Mutations in a minibinder against a four helix bundle protein

The target is a four helix bundle protein from the Bacteroidota/Chlorobiota group.

Target sequence: MDKYEMQKRLMNLVIAVIRLTKGFPISQESKVIAYQIIKSATSTAANYRAACRAKSARDFIAKMGIVEEEADETELWLELVKAINLAREEEVGPLLKEVSEIIAITVASIKTSRKTLR

Starting binder sequence: GESSSSEAFEDLLDAAEELIAARARLDELNSEEEDEDDGDDEDFIEEYAEAARAYAEAQEEFEKDFEEWFSSN

Folding the sequences together gives this model.
Amino acid sequence: MDKYEMQKRLMNLVIAVIRLTKGFPISQESKVIAYQIIKSATSTAANYRAACRAKSARDFIAKMGIVEEEADETELWLELVKAINLAREEEVGPLLKEVSEIIAITVASIKTSRKTLR
Amino acid sequence: GESSSSEAFEDLLDAAEELIAARARLDELNSEEEDEDDGDDEDFIEEYAEAARAYAEAQEEFEKDFEEWFSSN
Repeated sequence: MDKYEMQKRLMNLVIAVIRLTKGFPISQESKVIAYQIIKSATSTAANYRAACRAKSARDFIAKMGIVEEEADETELWLELVKAINLAREEEVGPLLKEVSEIIAITVASIKTSRKTLR
Repeated sequence: GESSSSEAFEDLLDAAEELIAARARLDELNSEEEDEDDGDDEDFIEEYAEAARAYAEAQEEFEKDFEEWFSSN
């Protein structure tokens, strides 16, 4: 996966997350969850973009650690959306799958970069 | 009715894109600051302050656009 394709996937995730939250019922928990999931998805995209500009393997690994953390948080909020039925399974399931794949790619990227720290 | 909700959605997407760019710029400068050891500290400080202000403004715009989008449902 090249870095420009990954940046595009993350922007598409942000768009999809915002669209998902548009369907939430009007409630305080909906507002809190919508804000948090949009923020964490946006932060995932931002930190990945920053990681692509890293000046060293150590810097890249540090920034990708933040990507992993923010993607984990995005997954948590999506699981909550599913658990309290804020959106249909058909809408949440694909996003959960995409975030899980992003986390796996991030972990693999960190492993590869650690091999270059010698 | 629904056209203003669609406009708020697009505004929120634009704010997210601006926030991503502003954060990435600030993170880039943080990396440069660690590597720099010459005498151009005044120029770096000014550039960093501008990037930090731009990031803060992008955060405010994002929060404003989120509130507007959410309240238009």

All structures and effects on binding described here are computed predictions, not measurements.

Variant 1. S31A/F70W changes binder Ser31, which touches target Lys55 and hydrogen bonds to Asp59, and binder Phe70, which rests against target Ser30 and Lys31. With the starting sequence as the baseline, the pair lowers predicted affinity. The variant has no reliable placement on the target. Losing the serine hydroxyl may matter, but its effect cannot be separated from that of the larger ring.

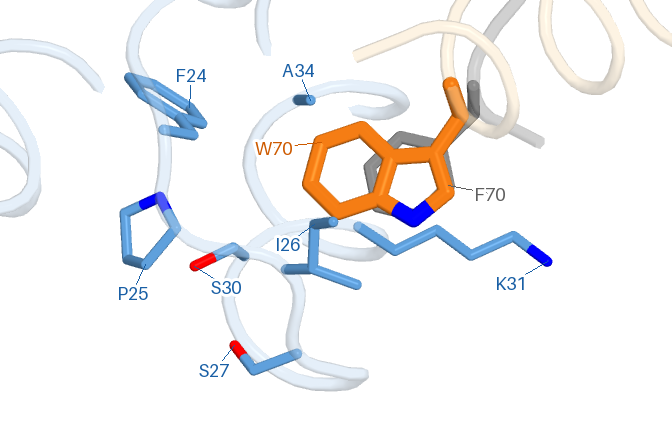
F70W near target Phe24, Ser30, Lys31 and Ala34, with the old side chain in gray, the new one in orange and target residues in blue. Each close-up shows one of several predicted models, with close polar atoms joined by dashes; the text follows the consensus of the predictions, so the two can differ.

Variant 2. E28P/E32K replaces binder Glu28, salt bridged to target Arg53, and binder Glu32, which grazes target Lys55. The modelled hold on the target is looser, and the binding geometry is uncertain. Proline cannot form the salt bridge and may disturb the first helix, while lysine brings positive charge toward an already basic patch.

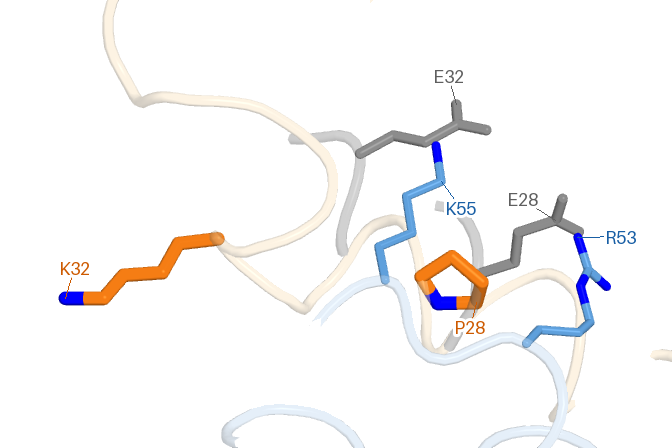
E28P/E32K with target Arg53 and Lys55.

Variant 3. E32A/F62I removes the same lightly engaged glutamate and changes binder Phe62, which lies against target Tyr35 and Ile38. Predicted binding suffers, and no dependable complex emerges. Isoleucine is still hydrophobic, but may cover these two residues less well than a flat ring does.

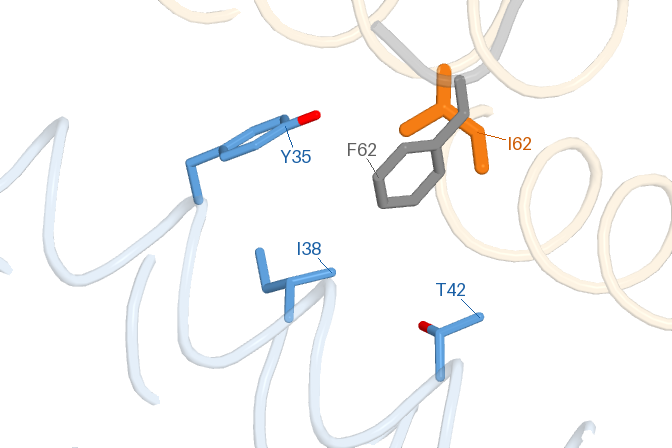
F62I, overlaid on the parent's pose, with target Tyr35, Ile38 and Thr42.

Variant 4. D27W/F62T alters binder Asp27, in marginal contact with target Asn47, Ala50 and Lys63, and again replaces the ring beside target Tyr35 and Ile38. Against the parent sequence, this lowers expected affinity. The pose is uncertain. Threonine offers little nonpolar surface, and tryptophan may be too bulky for the space around binder position 27.

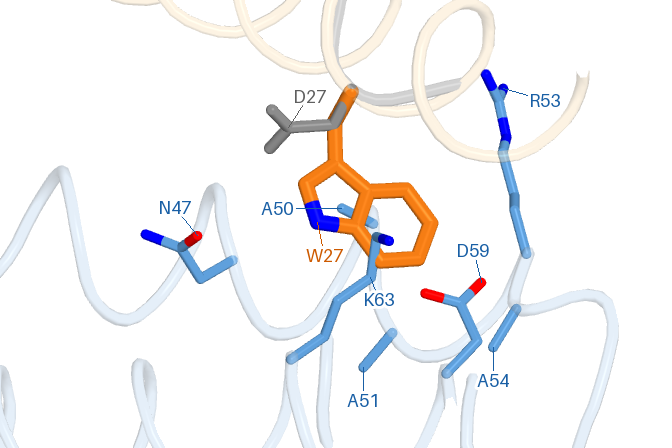
D27W, overlaid on the parent's pose, near target Asn47, Ala50 and Lys63.

Variant 5. L13V/D35E shortens binder Leu13, which contacts target Ile15 and Ile18, and lengthens binder Asp35, a loop residue salt bridged to target Lys55. The predicted hold is much tighter, and this becomes the parent sequence. Val13 keeps only the Ile15 contact, and Glu35 has no stable partner. Elsewhere, binder Ser5 gains a hydrogen bond to target Lys22, and binder Leu19 and Ala24 reach target Lys39 and Ala46, respectively, while binder Trp69 stops packing against target Thr21. Both mutated sites lose contacts, so their own interactions do not explain the gain. A slight reseating of the binder might.

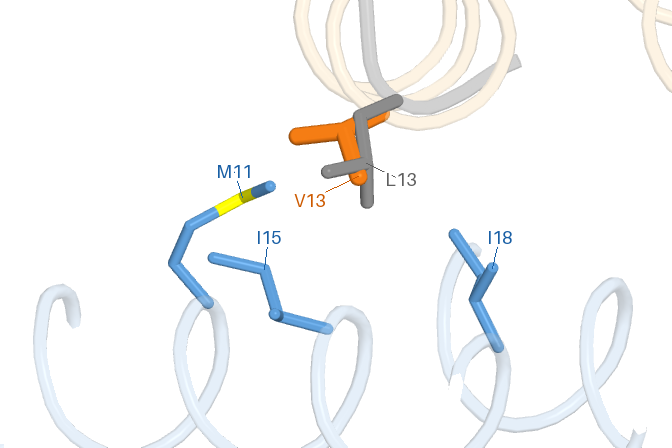
L13V with target Met11, Ile15 and Ile18.

Variant 6. E33S/F70A changes binder Glu33, which touches and hydrogen bonds to target Ser56, and binder Phe70, now in contact with target Ile26, Ser30, Lys31 and Ala34. Computed binding suffers badly, with no trustworthy pose. Alanine probably leaves the patch under the ring uncovered, and serine may be too short to keep the loop's hydrogen bond.

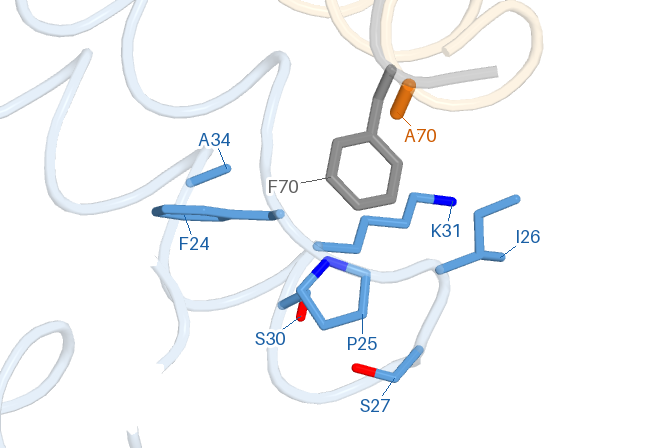
F70A with target Ile26, Ser30, Lys31 and Ala34.

Variant 7. E28D/F66V shortens binder Glu28, now salt bridged to both target Arg53 and Lys55, and replaces binder Phe66, which spans target Lys31, Ala34, Tyr35 and Ile38. Relative to the parent sequence, predicted affinity falls sharply. The binder has no settled position. Aspartate keeps the charge with less reach, and valine is likely too small to cover two turns of the target helix.

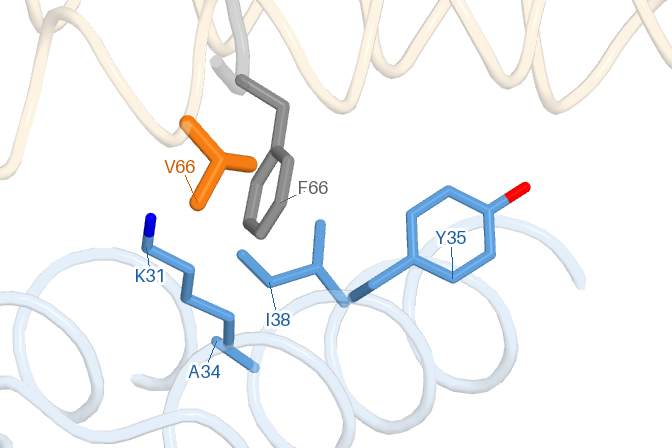
F66V with target Lys31, Ala34, Tyr35 and Ile38.

Variant 8. I20T/E28H changes binder Ile20, seated on target Thr42, Ala45 and Ala46, along with the glutamate that pairs with target Arg53 and Lys55. The expected hold is far looser, and the arrangement of the complex is unclear. Threonine puts a hydroxyl on a largely nonpolar surface and histidine gives up the negative charge, either of which could be costly.

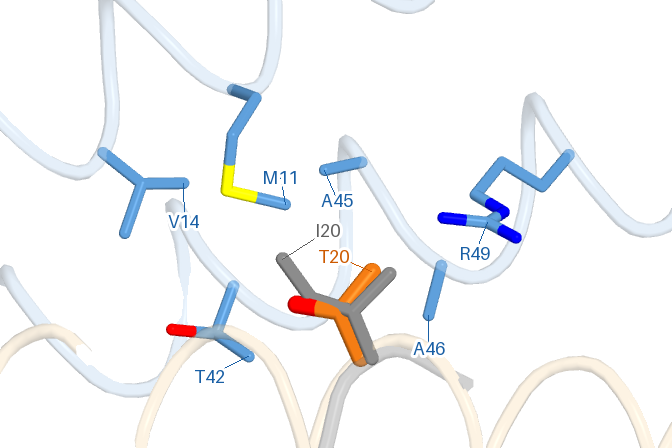
I20T with target Thr42, Ala45, Ala46 and Arg49.

Variant 9. F66L/F70S replaces two neighboring rings on the binder's second helix, which together cover target Ile26, Ser30, Lys31, Ala34, Tyr35 and Ile38. Modelled binding suffers greatly, and no credible pose remains. Leucine retains some hydrophobic bulk and serine very little, so much of the continuous packing along this stretch is presumably lost.

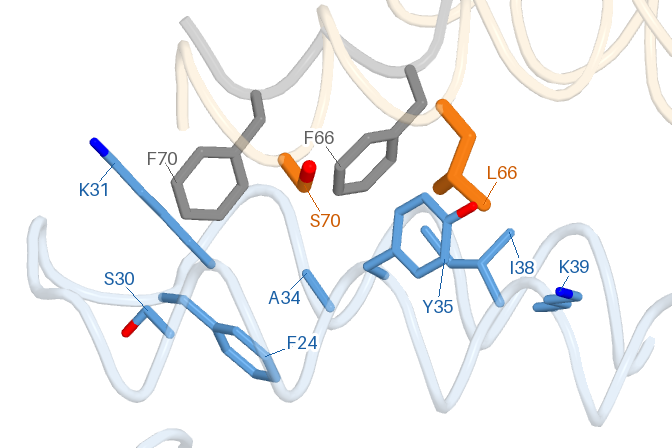
F66L/F70S with target Ser30, Lys31, Ala34, Tyr35 and Ile38.

Variant 10. V13A/F70W trims binder Val13, which contacts target Ile15, and enlarges binder Phe70 over target Ile26, Ser30, Lys31 and Ala34. Compared with the parent sequence, predicted affinity is much lower. Ala13 only brushes target Met11 and Ile18, while Trp70 trades Ile26 for Phe24 and keeps the other three partners. Binder Ser31 gains a hydrogen bond to target Lys63, but binder Asp27 loses its backbone bond to that lysine. Binder Ala24 and Glu28 also stop packing against target Ala46 and Arg53, respectively. Since the tryptophan is accommodated, weaker support for the first helix is a plausible cause.

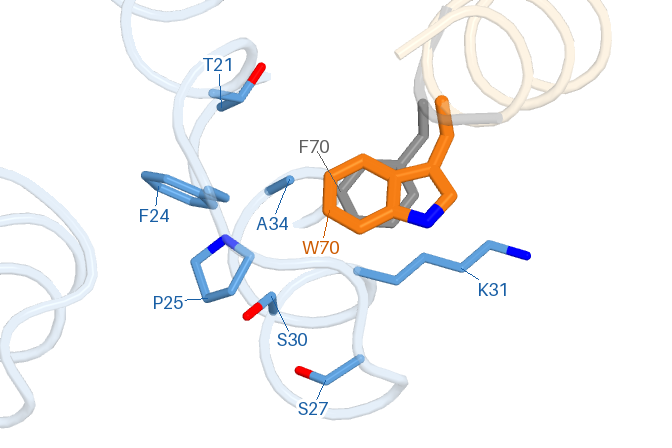
F70W with target Phe24, Ser30, Lys31 and Ala34.

Variant 11. R23N/E63I changes binder Arg23, which hydrogen bonds to target Ser43 and touches Ala46, and binder Glu63, which both hydrogen bonds to and lies against target Tyr35. The computed hold is much looser, with no reliable docking. Asparagine may not reach the serine, and isoleucine has no side-chain hydrogen bond acceptor, so each helix could be losing a polar anchor.

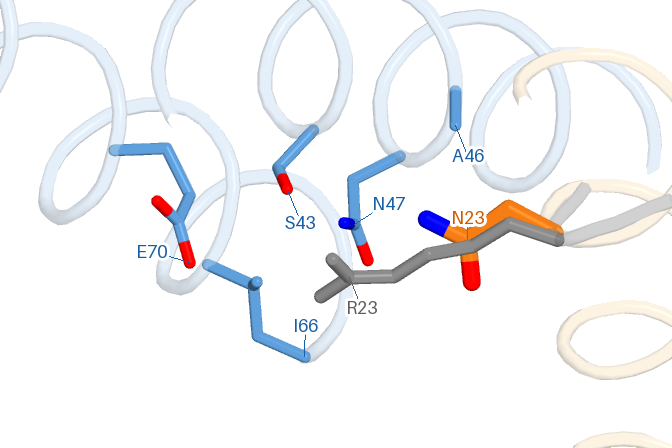
R23N, overlaid on the parent's pose, with target Ser43, Ala46 and Asn47.

Variant 12. I20V/R23A shrinks binder Ile20, on target Thr42, Ala45 and Ala46, and binder Arg23, on target Ser43 and Ala46. Predicted binding suffers heavily. Val20 keeps both alanines but exchanges Thr42 for Arg49, and Ala23 loses the hydrogen bond and scarcely reaches Ala46. Binder Asp27 gains contact with target Ala50 but loses its backbone bond to Lys63. The contacts of binder Leu19 with target Lys39 and binder Ala24 with target Ala46 also go. This face of the target, rich in small residues, seems to need longer side chains from the binder.

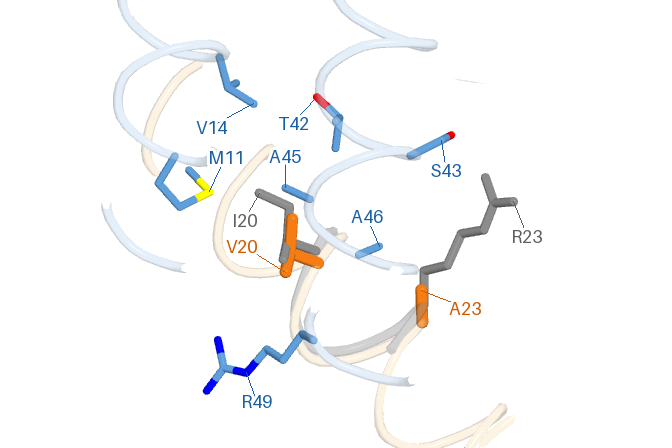
I20V/R23A with target Thr42, Ser43, Ala45, Ala46 and Arg49.

Variant 13. L19P/A21Y replaces binder Leu19, which rests on target Lys39 and Thr42, and binder Ala21, which grazes target Arg49. Taking the parent sequence as the baseline, expected affinity drops steeply. No convincing pose is found. Proline lacks the amide hydrogen needed in the middle of a helix and may distort this one, while tyrosine could add crowding.

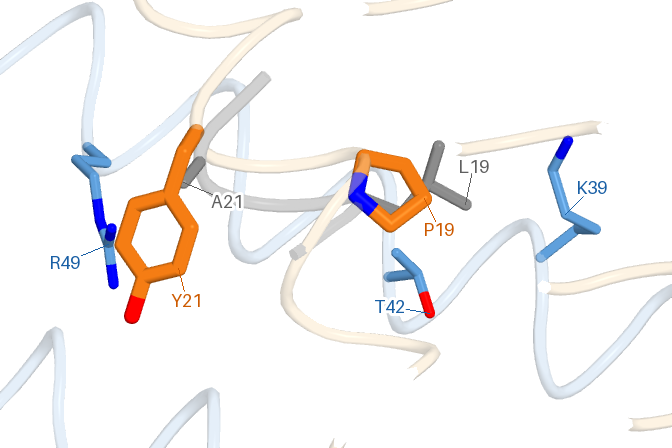
L19P/A21Y, overlaid on the parent's pose, with target Lys39, Thr42 and Arg49.

Variant 14. E28L/F66Y removes binder Glu28's charge beside target Arg53 and Lys55 and adds a hydroxyl to binder Phe66, the ring on target Lys31, Ala34, Tyr35 and Ile38. The modelled hold is far looser, and the binder's position is unresolved. The missing salt bridges could account for this, as could a hydroxyl buried without a partner.

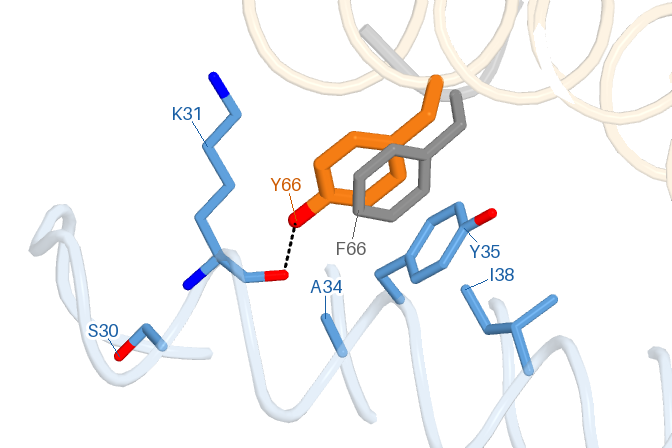
F66Y with target Lys31, Ala34, Tyr35 and Ile38.

Variant 15. F9M/F62L changes binder Phe9, which contacts target Ile18 and Arg19, and binder Phe62, now against target Tyr35, Ile38 and Lys39. Predicted binding suffers severely, with no dependable pose. Both replacements are hydrophobic, which suggests that ring size or shape matters at one or both sites. Isoleucine, threonine and leucine have now each replaced Phe62 in a poorer variant, though never alone.

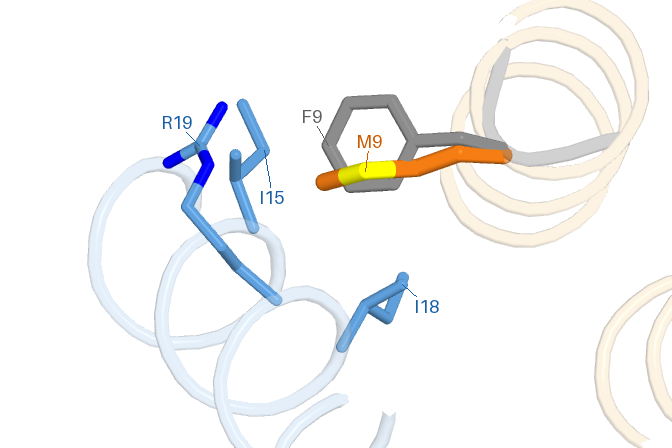
F9M with target Ile15, Ile18 and Arg19.

Variant 16. Y48L/N73R changes binder Tyr48, which has no lasting target contact, and the binder's terminal Asn73, which touches target Lys22 and hydrogen bonds to the backbone of Thr21. Over the parent sequence, the pair raises predicted affinity, and both mutations are carried forward. Leu48 also makes no lasting contact. Arg73 hydrogen bonds to the backbone of target Thr21, Lys22 and Phe24, and it also touches Lys22 and bonds to it through its own backbone. Three contacts lapse: binder Ala24 with target Ala46, binder Asp27 with target Lys63, and binder Glu32 with target Arg58. Arginine's several donors suit the exposed carbonyls at the end of a helix and may explain the gain, though Leu48 could act through the binder's fold.

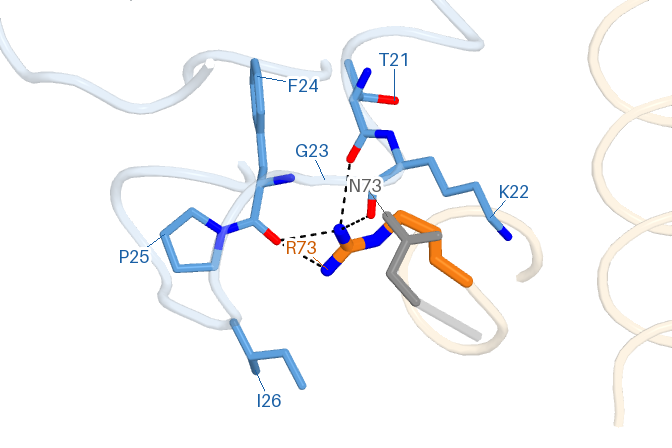
N73R with target Thr21, Lys22, Gly23 and Phe24.

Variant 17. E63D/F70W shortens binder Glu63, which touches and hydrogen bonds to target Tyr35, and enlarges binder Phe70, here against target Ser30, Lys31 and Ala34. The predicted hold is tighter, and this variant becomes the parent sequence. Asp63 preserves both interactions with Tyr35, and Trp70 adds target Phe24 to the existing partners. The wider ring may help, but it also reaches Phe24 in variant 10 and is present in variant 1, both predicted to bind less well. Its value may depend on the surrounding sequence, or Asp63 may supply the benefit.

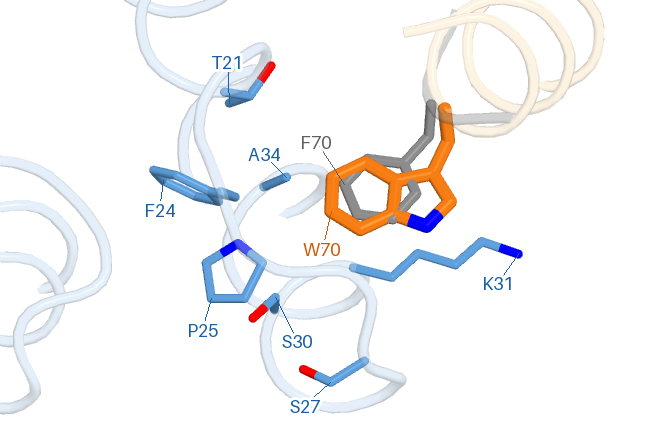
F70W with target Phe24, Ser30, Lys31 and Ala34.

Variant 18. L12H/W69Y replaces binder Leu12, on target Ile18, and binder Trp69, which contacts target Ile18 and Lys22 and hydrogen bonds to Thr21. Computed binding suffers greatly. His12 touches target Ile18 and Ile38. Tyr69 keeps the Ile18 contact and the Thr21 bond and adds bonds to the backbone of Ile18 and Lys22, but no longer packs against Lys22. The added interactions may not repay the cost of a polar histidine between two isoleucines and a smaller ring at binder position 69.

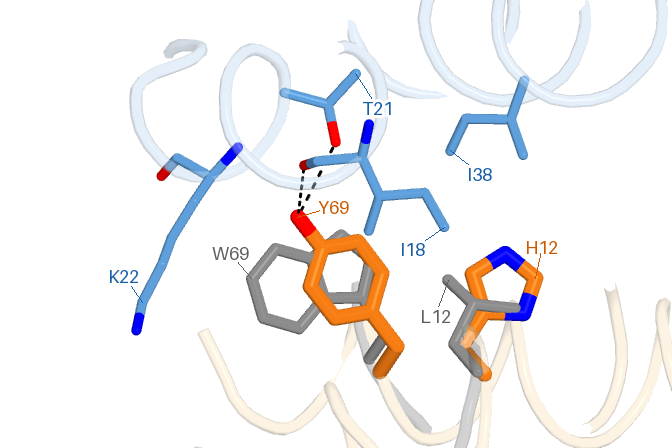
L12H/W69Y with target Ile18, Thr21, Lys22 and Ile38.

Variant 19. A16T/G39E changes binder Ala16, in faint contact with target Val14 and Thr42, and binder Gly39, a loop residue with no stable target partner. Predicted affinity stays about level with the parent sequence, which is retained. Thr16 settles against Val14, and Glu39 finds no steady contact. The small gain in packing may be offset by burying a hydroxyl or by threonine's weaker preference for helices.

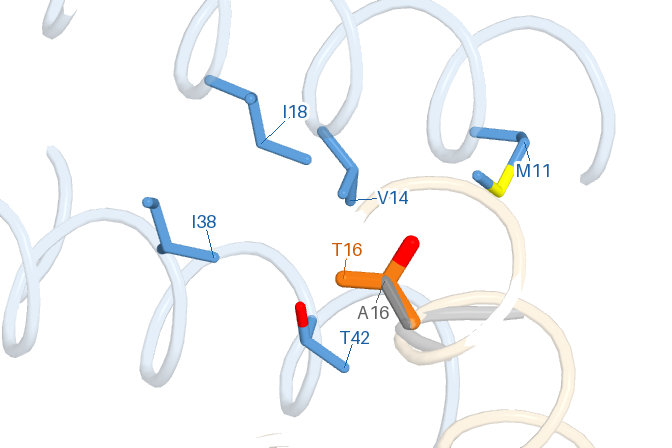
A16T with target Val14, Ile18 and Thr42.

The best design is variant 17, which carries L13V/D35E/Y48L/E63D/F70W/N73R. Its interface is modelled with confidence, and it is predicted to bind far better than the starting sequence.

Final binder sequence: GESSSSEAFEDLVDAAEELIAARARLDELNSEEEEEDDGDDEDFIEELAEAARAYAEAQEEFDKDFEEWWSSR

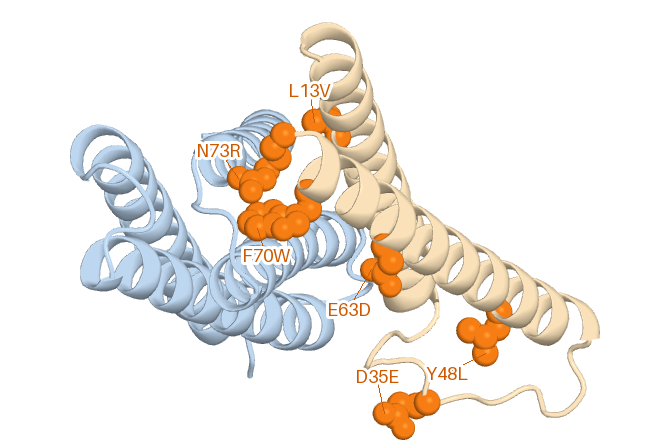
The whole final complex, with the target in pale blue, the binder in pale orange and side chains that differ from the start as orange spheres.

Every mutation is tested in a pair, so preferences at single positions are inferences. On the binder's first helix, the predictions favor hydrophobic side chains: Phe9 and Leu12 on target Ile18, Val13 on Ile15, Leu19 on Thr42, and Ile20 across Thr42, Ala45, Ala46 and Arg49. On the second helix they favor large rings: Phe62 and Phe66 over target Tyr35 and Ile38, Trp69 at Ile18 and Lys22, and an aromatic residue at position 70 over Ser30, Lys31 and Ala34. The best design uses tryptophan there, which also reaches target Phe24.

Around this core, the favored polar residues are binder Arg23 for target Ser43, Glu28 for Arg53, an acid at position 63 for Tyr35, and Arg73 for the backbone of Thr21, Lys22 and Phe24. The changes to avoid, as far as the predictions go, are shrinking the rings, making the hydrophobic positions smaller or more polar than these, replacing Arg23 or Glu28, and putting proline in the first helix. Extra contacts alone do not ensure better predicted binding.